# Nanobody mutations at the surface of a DUF6894 family protein

A lone cysteine sits on a helix of the target, a DUF6894 family protein from Hyphomicrobiales. Hydrophobic side chains lie beside it, with an acidic patch on one side and several arginines on the other. Every structure and outcome here is computed, and none has been tested in the laboratory.

Target sequence: MRYYLHIRNGDVLIEDFEGEEFPDLDAARREAVRCVRELLAERLRRGDVLDGEAIEIWDETGRFVDSVSFRSQLRLPGSAKDGL

Starting nanobody: QVQLQESGGGSVQAGGSLKLSCAASGRNEVILKWGWFRQAPGQDREFVATITWRLKTRYADSVKGRFTISRDNAKNTGYLQMNSLKPEDTAVYYCAALSLDYTRRRGEFDYWGQGTQVTVSS

Predicted complex (target, then binder):
């Protein structure tokens, strides 16, 4: 199945025009997690602030089916709430 | 802001090779996509190649199989390897970049370089 991994940055959607073939949505989601972690590594190297970015997974009919927020991939021990 | 600077242009005989580089300087922004475009005298700027941060590439039909776009994220640099050059490849080559950090769009790209001349003689 073909899924599209778009980058959401505020009101802007940066499109993955070609998409990629995946066995299922779970495979697409695992790739989205990997991609988020790579972009977070770039953010960290630059000392940047997170500002609500996510990867949105869309199907070939142009429908939103899932997302992986950048913040969801940060896990901090002893954090009060959301693991920033 | 980011400034893009092309390098590696010059003159070469037909059948030769050149490698163009595009370095981003100024603000240290994450570049999601690099693009290369070219413009011959009296013609509109034409698409040559793009590469995304997922390493997905696209090429104009006129260069497919001869040109290879690549990127080095650690150096924040895009590249265009040009092989089997022909006189019709003579143009000013421009790099372009799409930034994760700055997107005031109406275009596909946020930043453009000043261009580098490529001249292919027979």
């Amino acid at each position: 199945m073909r899924y599209y991994l778009h980058i959401r940055n505020g009101d802007v959607l940066i499109e993955d025009f070609e998409g990629e073939e995946f066995p299922d949505l779970d495979a697409a989601r695992r790739e989205a997690v990997r991609c988020v972690r790579e972009l977070l590594a770039e953010r960290l190297r630059r000392g940047d602030v997170l500002d609500g970015e996510a990867i949105e997974i869309w199907d070939e009919t142009g429908r939103f089916v899932d997302s992986v927020s950048f913040r969801s991939q940060l896990r901090l021990p002893g954090s009060a709430k959301d693991g920033l | 802001q980011v400034q893009l600077q092309e390098s590696g242009g010059g003159s070469v005989q037909a059948g030769g090779s050149l490698k163009l580089s595009c370095a981003a300087s100024g603000r240290n922004e994450v570049i999601l996509k690099w693009g290369w475009f070219r413009q011959a005298p009296g013609q509109d700027r034409e698409f040559v190649a793009t590469i995304t941060w997922r390493l997905k590439t696209r090429y104009a039909d006129s260069v497919k199989g001869r040109f290879t776009i690549s990127r080095d994220n650690a150096k924040n640099t895009g590249y265009l390897q040009m092989n089997s050059l022909k006189p019709e490849d003579t143009a000013v080559y421009y790099c372009a970049a799409l930034s994760l950090d700055y997107t005031r769009r109406r275009g596909e790209f946020d930043y453009w370089g000043q261009g580098t001349q490529v001249t292919v003689s027979s």

Numbering runs sequentially along each chain, without an antibody scheme. Residues belong to the nanobody unless marked as the target's, and CDR1 to CDR3 are its binding loops. Each design mutates the reference, the best design so far, which is replaced only when a design outranks it.

## CDR1, CDR3 and the target's arginines

Problem: What does T57V/L100A/R105Y do?

Solution: It ranks about level with the reference. In CDR3, Ala100 loses leucine's backbone hydrogen bond to target Asn9 and most of its packing on target Arg43, whose salt bridge with Asp101 also disappears. Tyr105 settles against target Val12 and Ile14, which arginine only grazed, perhaps offsetting those losses. Position 57 in CDR2 has no lasting contact either way.

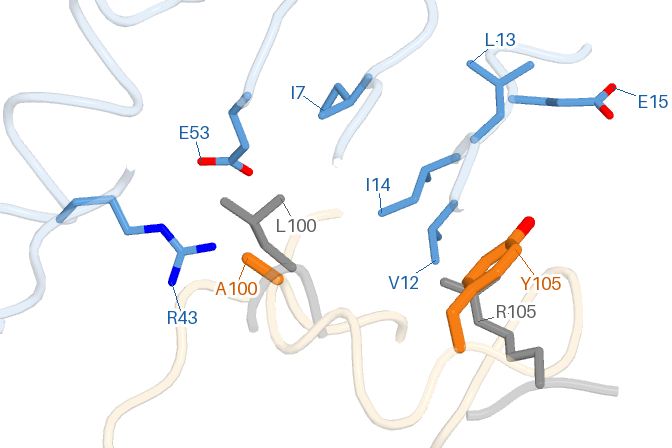
L100A and R105Y near target Val12, Ile14 and Arg43, with old side chains gray, new ones orange and target residues blue. These views use one predicted model apiece and draw its polar contacts as dashes; the text counts only contacts that most of the models share.

Problem: How does N28S/E29A/V30L fare in CDR1?

Solution: Predicted binding is essentially unchanged. Ser28 gives up asparagine's hydrogen bond to target Arg46, and Leu30 packs on target Glu42 alone, where valine touched both. Ala29 keeps its hydrogen bond to that arginine, since a backbone bond needs no particular side chain.

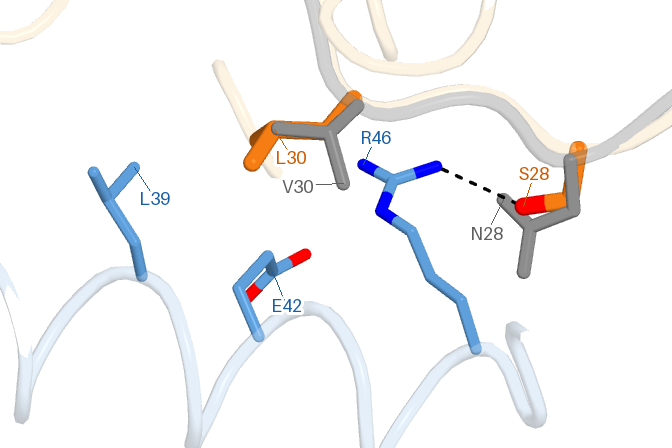
V30L and N28S beside target Leu39, Glu42 and Arg46.

Problem: What follows from N28F/T103R/R105M?

Solution: The design ranks worse. No reliable binding arrangement emerges, so its new contacts are unknown. Phenylalanine cannot make Asn28's hydrogen bond to target Arg46, but serine lost that harmlessly, so bulk is a likelier problem. The two CDR3 mutations, near target Val12, may also contribute.

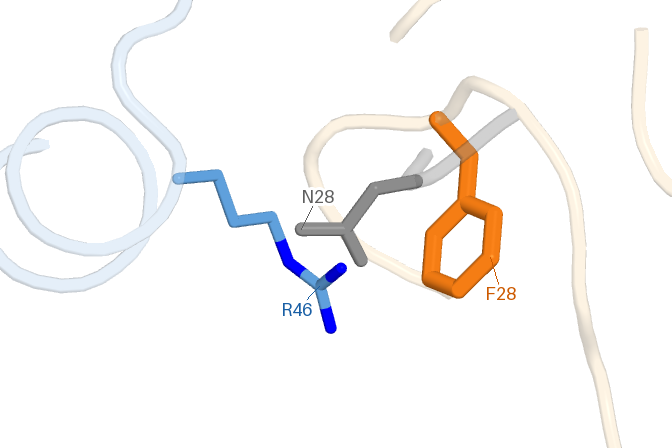
N28F beside target Arg46.

Problem: What is the effect of L32A/R58N/T103I?

Solution: It is expected to hurt, and the nanobody's placement becomes uncertain. Leu32 in CDR1 packs against target Ile7 and Ile14, and alanine probably covers too little of this hydrophobic surface. Arg58 in CDR2 and Thr103 only brush the target in the reference.

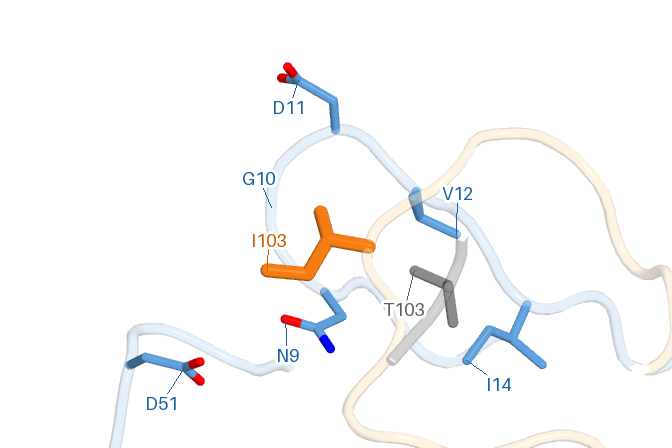
T103I near target Asn9, Val12 and Ile14, with the variant overlaid on the reference pose.

Problem: How does N28W/L100S/D101Y compare?

Solution: Binding is predicted to weaken, with no dependable pose. Another large ring replaces Asn28, while Leu100's packing and Asp101's charge, both directed at target Arg43, are removed. Those CDR3 contacts faded without cost in the first design, so their loss alone may not explain this.

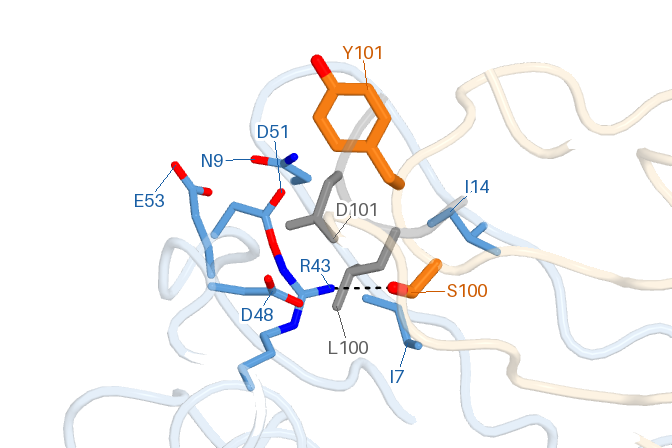
L100S and D101Y near target Asn9, Arg43 and Asp48.

## CDR2, CDR3 and the acidic patch

Problem: What happens with K56I/T57I/T103A?

Solution: It is expected neither to help nor to hurt. Ile56 cannot supply lysine's hydrogen bond to the backbone of target Gly19, Ile57 stays clear, and Ala103 still skims target Val12. New packing, Arg58 on target Glu18 and Arg105 on target Ile14, may compensate.

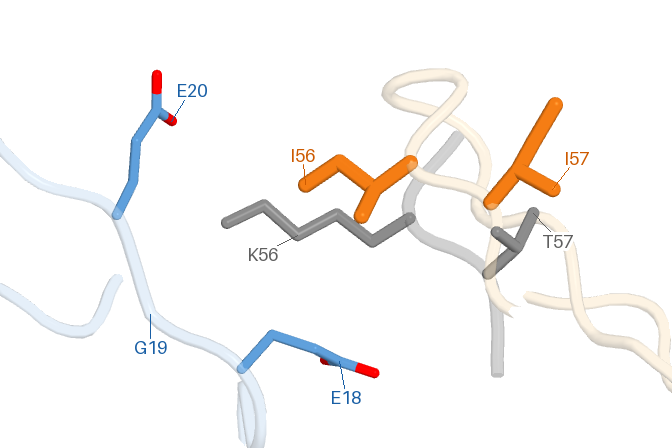
K56I and T57I near target Glu18, Gly19 and Glu20.

Problem: Where does R54N/K56A/T103I rank?

Solution: It ranks worse and finds no settled position. Arg54 in CDR2 forms salt bridges with target Glu20 and Glu31 and rests on target Cys35. Short, neutral asparagine cannot replace those bridges. With Lys56 already shown to be replaceable, Arg54 is the leading suspect.

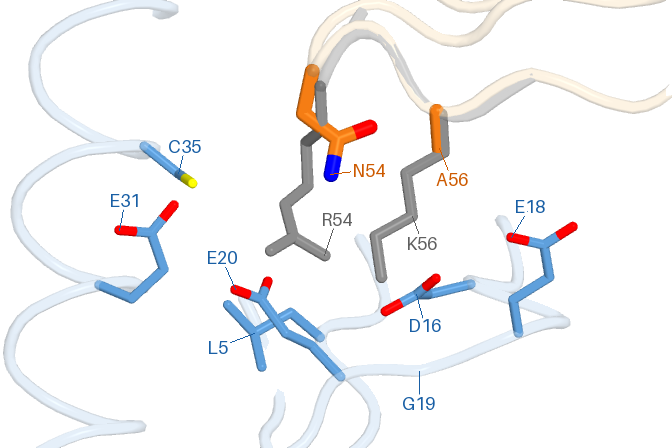
R54N and K56A near target Gly19, Glu20, Glu31 and Cys35, overlaid on the reference pose.

Problem: What does R58K/L100P/T103D change?

Solution: Predicted binding weakens, and the complex is poorly defined. Proline restricts the backbone and lacks an amide hydrogen, which could disturb Leu100's bond to target Asn9. Asp103 adds charge near hydrophobic target Val12, whereas Lys58 conserves the charge near target Glu18.

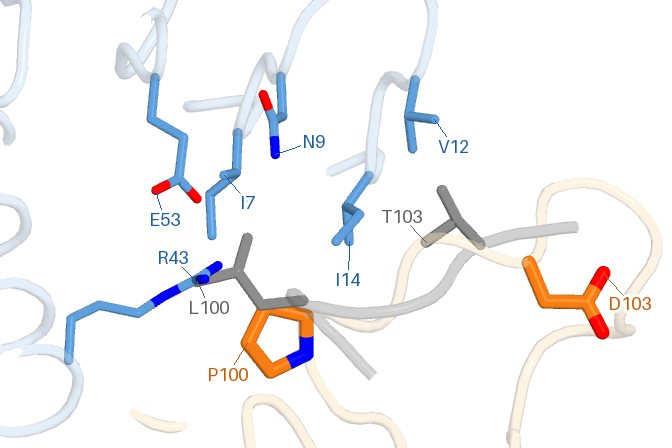
L100P and T103D near target Asn9, Val12 and Arg43.

Problem: What comes of L32F/L98F/L100R?

Solution: This combination is expected to hurt. No trustworthy pose shows why, but Arg100 could repel target Arg43, on which leucine packed. Rigid rings at position 32 and at 98 in CDR3 might also crowd target Ile14.

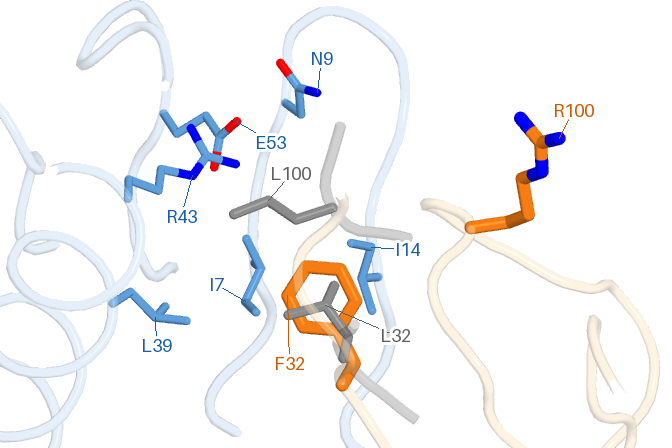
L32F and L100R near target Ile7, Ile14 and Arg43.

Problem: How does R54Y/R58A/L100V perform?

Solution: It ranks worse, without a convincing docking. Tyrosine is large but uncharged, so this second loss of Arg54 suggests that target Glu20 and Glu31 call for a positive partner. Removing Arg58's charge and shortening Leu100 could matter too.

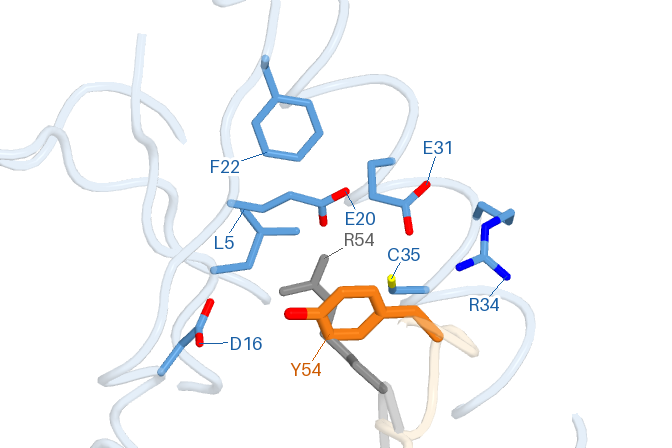
R54Y among target Glu20, Glu31 and Cys35.

## The hydrophobic patch and its rim

Problem: What is the outcome of L32M/R58G/L100R?

Solution: Weaker binding is predicted, and the orientation is unresolved. Methionine keeps position 32 hydrophobic, though its shape may suit target Ile7 and Ile14 less well. Arg100 again brings like charge toward target Arg43, and Gly58 may loosen CDR2.

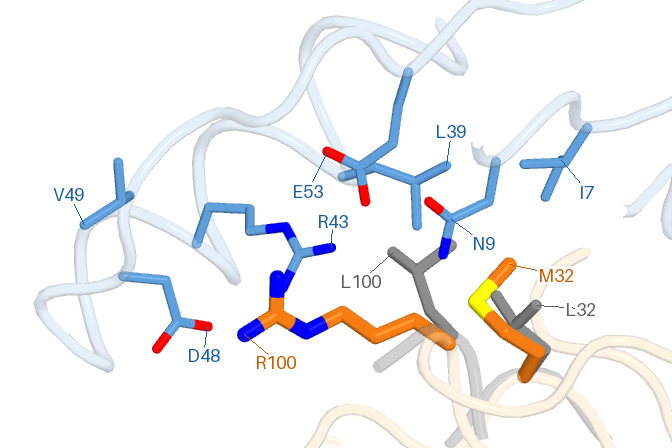
L100R and L32M near target Ile7, Leu39 and Arg43, overlaid on the reference pose.

Problem: What does L32R/W53R/K56D do?

Solution: The design ranks worse and lacks a credible pose. Trp53 in CDR2 covers target Ile7, Cys35 and Leu39, alongside Leu32. Arginines at both positions would bury charge against hydrophobic surface, while Asp56 would bring negative charge to the acidic patch.

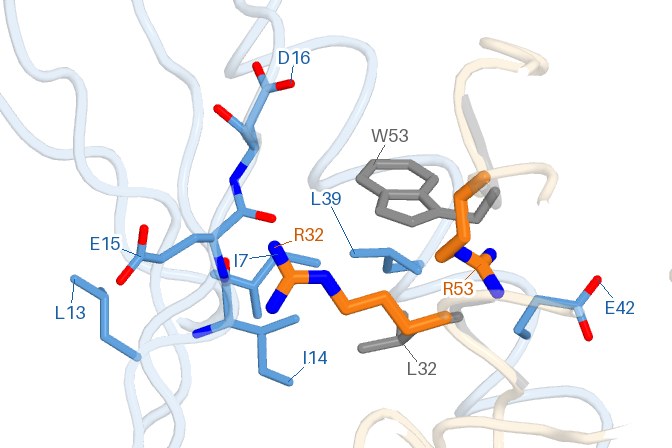
W53R and L32R near target Ile7, Ile14 and Leu39, overlaid on the reference pose.

Problem: How does L98W/D101A/R105K fare in CDR3?

Solution: It is expected to hurt, leaving the binding mode unclear. Ala101 cannot form a salt bridge with target Arg43, and tryptophan may not fit where Leu98 just reaches target Ile14. Lys105 is a mild substitution at a marginal contact.

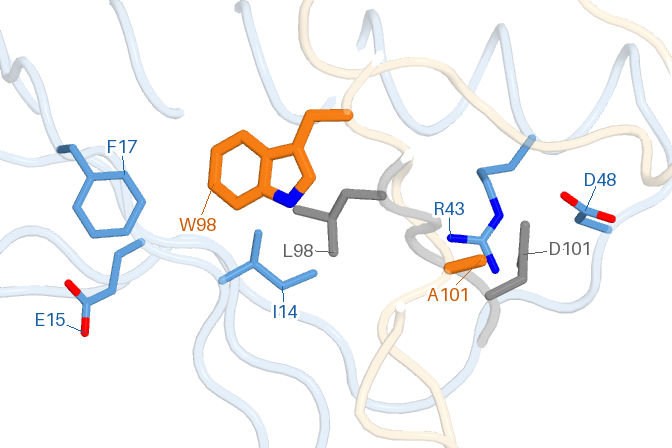
D101A and L98W near target Ile14, Arg43 and Asp48.

Problem: What results from N28Y/L32F/K56Y?

Solution: The design is predicted to weaken binding and cannot be placed reliably. Rings replace side chains that touch target Arg46, Ile7 and Gly19, respectively. Aromatics at 28 and 32 have each accompanied earlier setbacks, so poor fit is plausible at either.

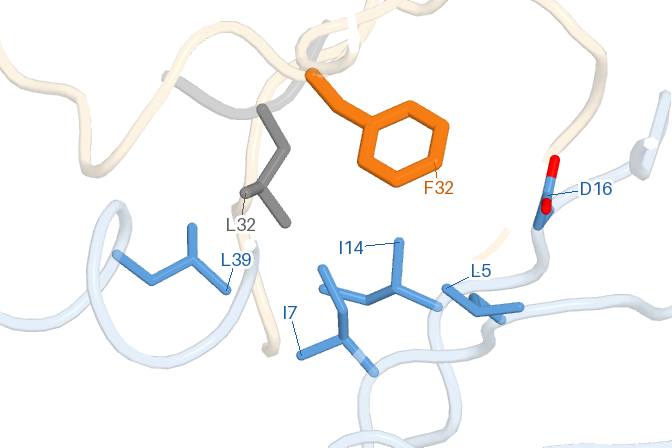
L32F near target Ile7, Ile14 and Leu39.

Problem: How does E29R/L32S/R58Y compare?

Solution: It ranks worse, with no clear pose. Small, polar serine probably leaves target Ile7 and Ile14 poorly covered. Arg29 could repel target Arg46, to which Glu29's backbone bonds, and Tyr58 removes a positive charge near target Glu18.

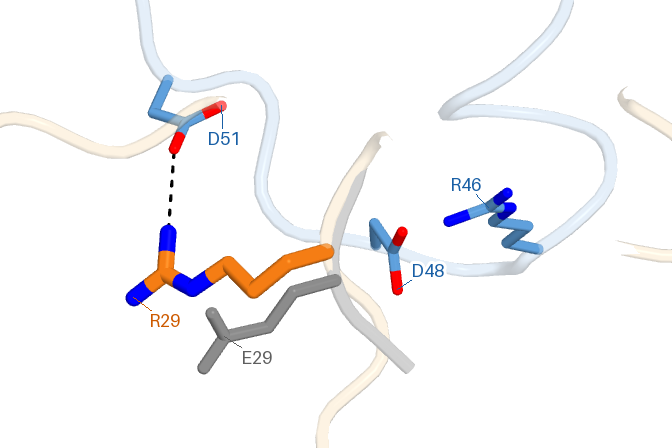
E29R near target Arg46, Asp48 and Asp51.

## CDR2 beside the cysteine, CDR3 along the strand

Problem: What is the effect of W53Y/K56R/R105N?

Solution: It ranks far better and becomes the reference. Tyr53 packs on target Ile7, Cys35 and Leu39, as tryptophan did. Arg56 trades lysine's bond to target Gly19 for a faint touch on target Glu20, and Asn105 loses the light contact with target Val12 and Ile14. Meanwhile, Arg58 packs on target Glu18, and framework Asn73 hydrogen-bonds to and packs on target Glu42. The smaller ring may let the nanobody seat differently, but the contacts do not fully explain the gain, and no single mutation can claim it.

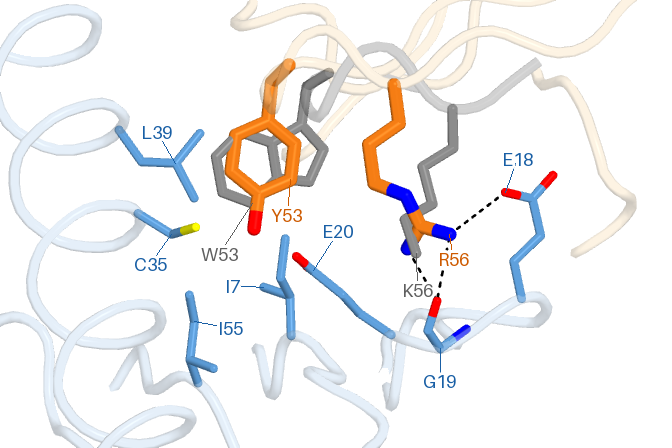
W53Y and K56R near target Ile7, Glu20, Cys35 and Leu39.

Problem: What happens with E29D/Y53D/L100F?

Solution: It ranks far worse, and no reliable pose remains. Aspartate at 53 probably does most of the damage, replacing the ring on target Ile7, Cys35 and Leu39 with a short, charged group. Asp29 near target Arg46 and the bulkier Phe100 near target Arg43 cannot be excluded.

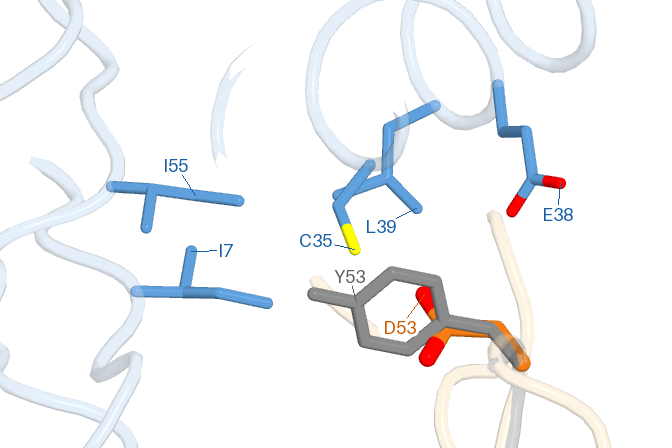
Y53D near target Ile7, Cys35 and Leu39, overlaid on the reference pose.

Problem: What does T52D/Y102A/T103P do?

Solution: It is predicted to strengthen binding and becomes the reference. Positions 52 in CDR2 and 102 in CDR3 have no persistent target contact before or after, and Pro103 loses threonine's packing on target Val12. Arg56, however, gains a salt bridge with target Asp16. The benefit may be indirect, perhaps through loop shape.

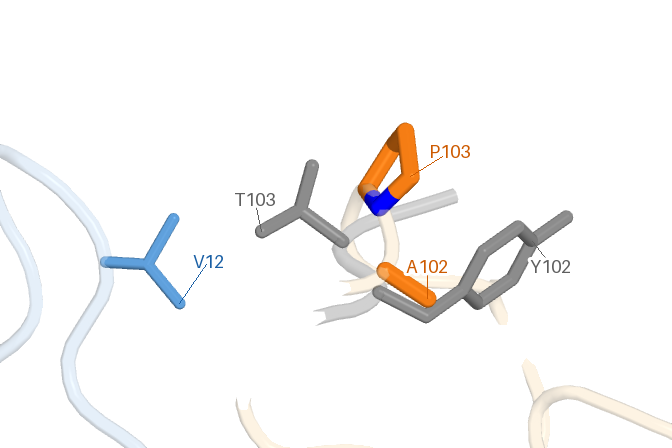
T103P and Y102A near target Val12.

## What this target wants

The best design carries T52D/W53Y/K56R/Y102A/T103P/R105N. It ranks far better than the start, although confidence in its predicted interface is only moderate.

Final nanobody: QVQLQESGGGSVQAGGSLKLSCAASGRNEVILKWGWFRQAPGQDREFVATIDYRLRTRYADSVKGRFTISRDNAKNTGYLQMNSLKPEDTAVYYCAALSLDAPRNRGEFDYWGQGTQVTVSS

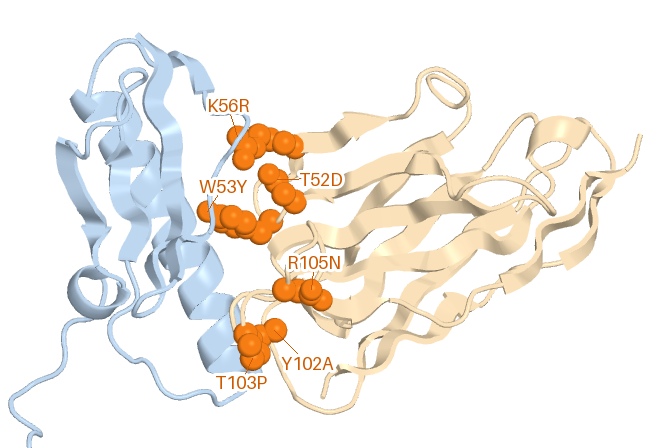
The final complex, with the target pale blue, the nanobody pale orange and side chains that differ from the start as orange spheres.

The predictions favor a hydrophobic core, with an aromatic at 53, tyrosine in the best design, over target Ile7, Cys35 and Leu39, and leucine at 32 against target Ile7 and Ile14. Beside it they favor positive charge: Arg54 pairs with target Asp16, Glu20 and Glu31, and Arg56 with target Asp16 and Glu18.

On the basic side, Asn28, the Glu29 backbone and framework Asn76 hydrogen-bond to target Arg46, while Leu100 and Asp101 meet target Arg43. Framework Asn73 adds hydrogen bonds to target Glu38 and Glu42. Positions 57, 103 and 105 accept some variety.

Because mutations always come in groups, the warnings are inferences. The predictions argue against charge at 53, replacing Leu32 or Arg54, aromatics at 28, and arginine facing the target's own arginines.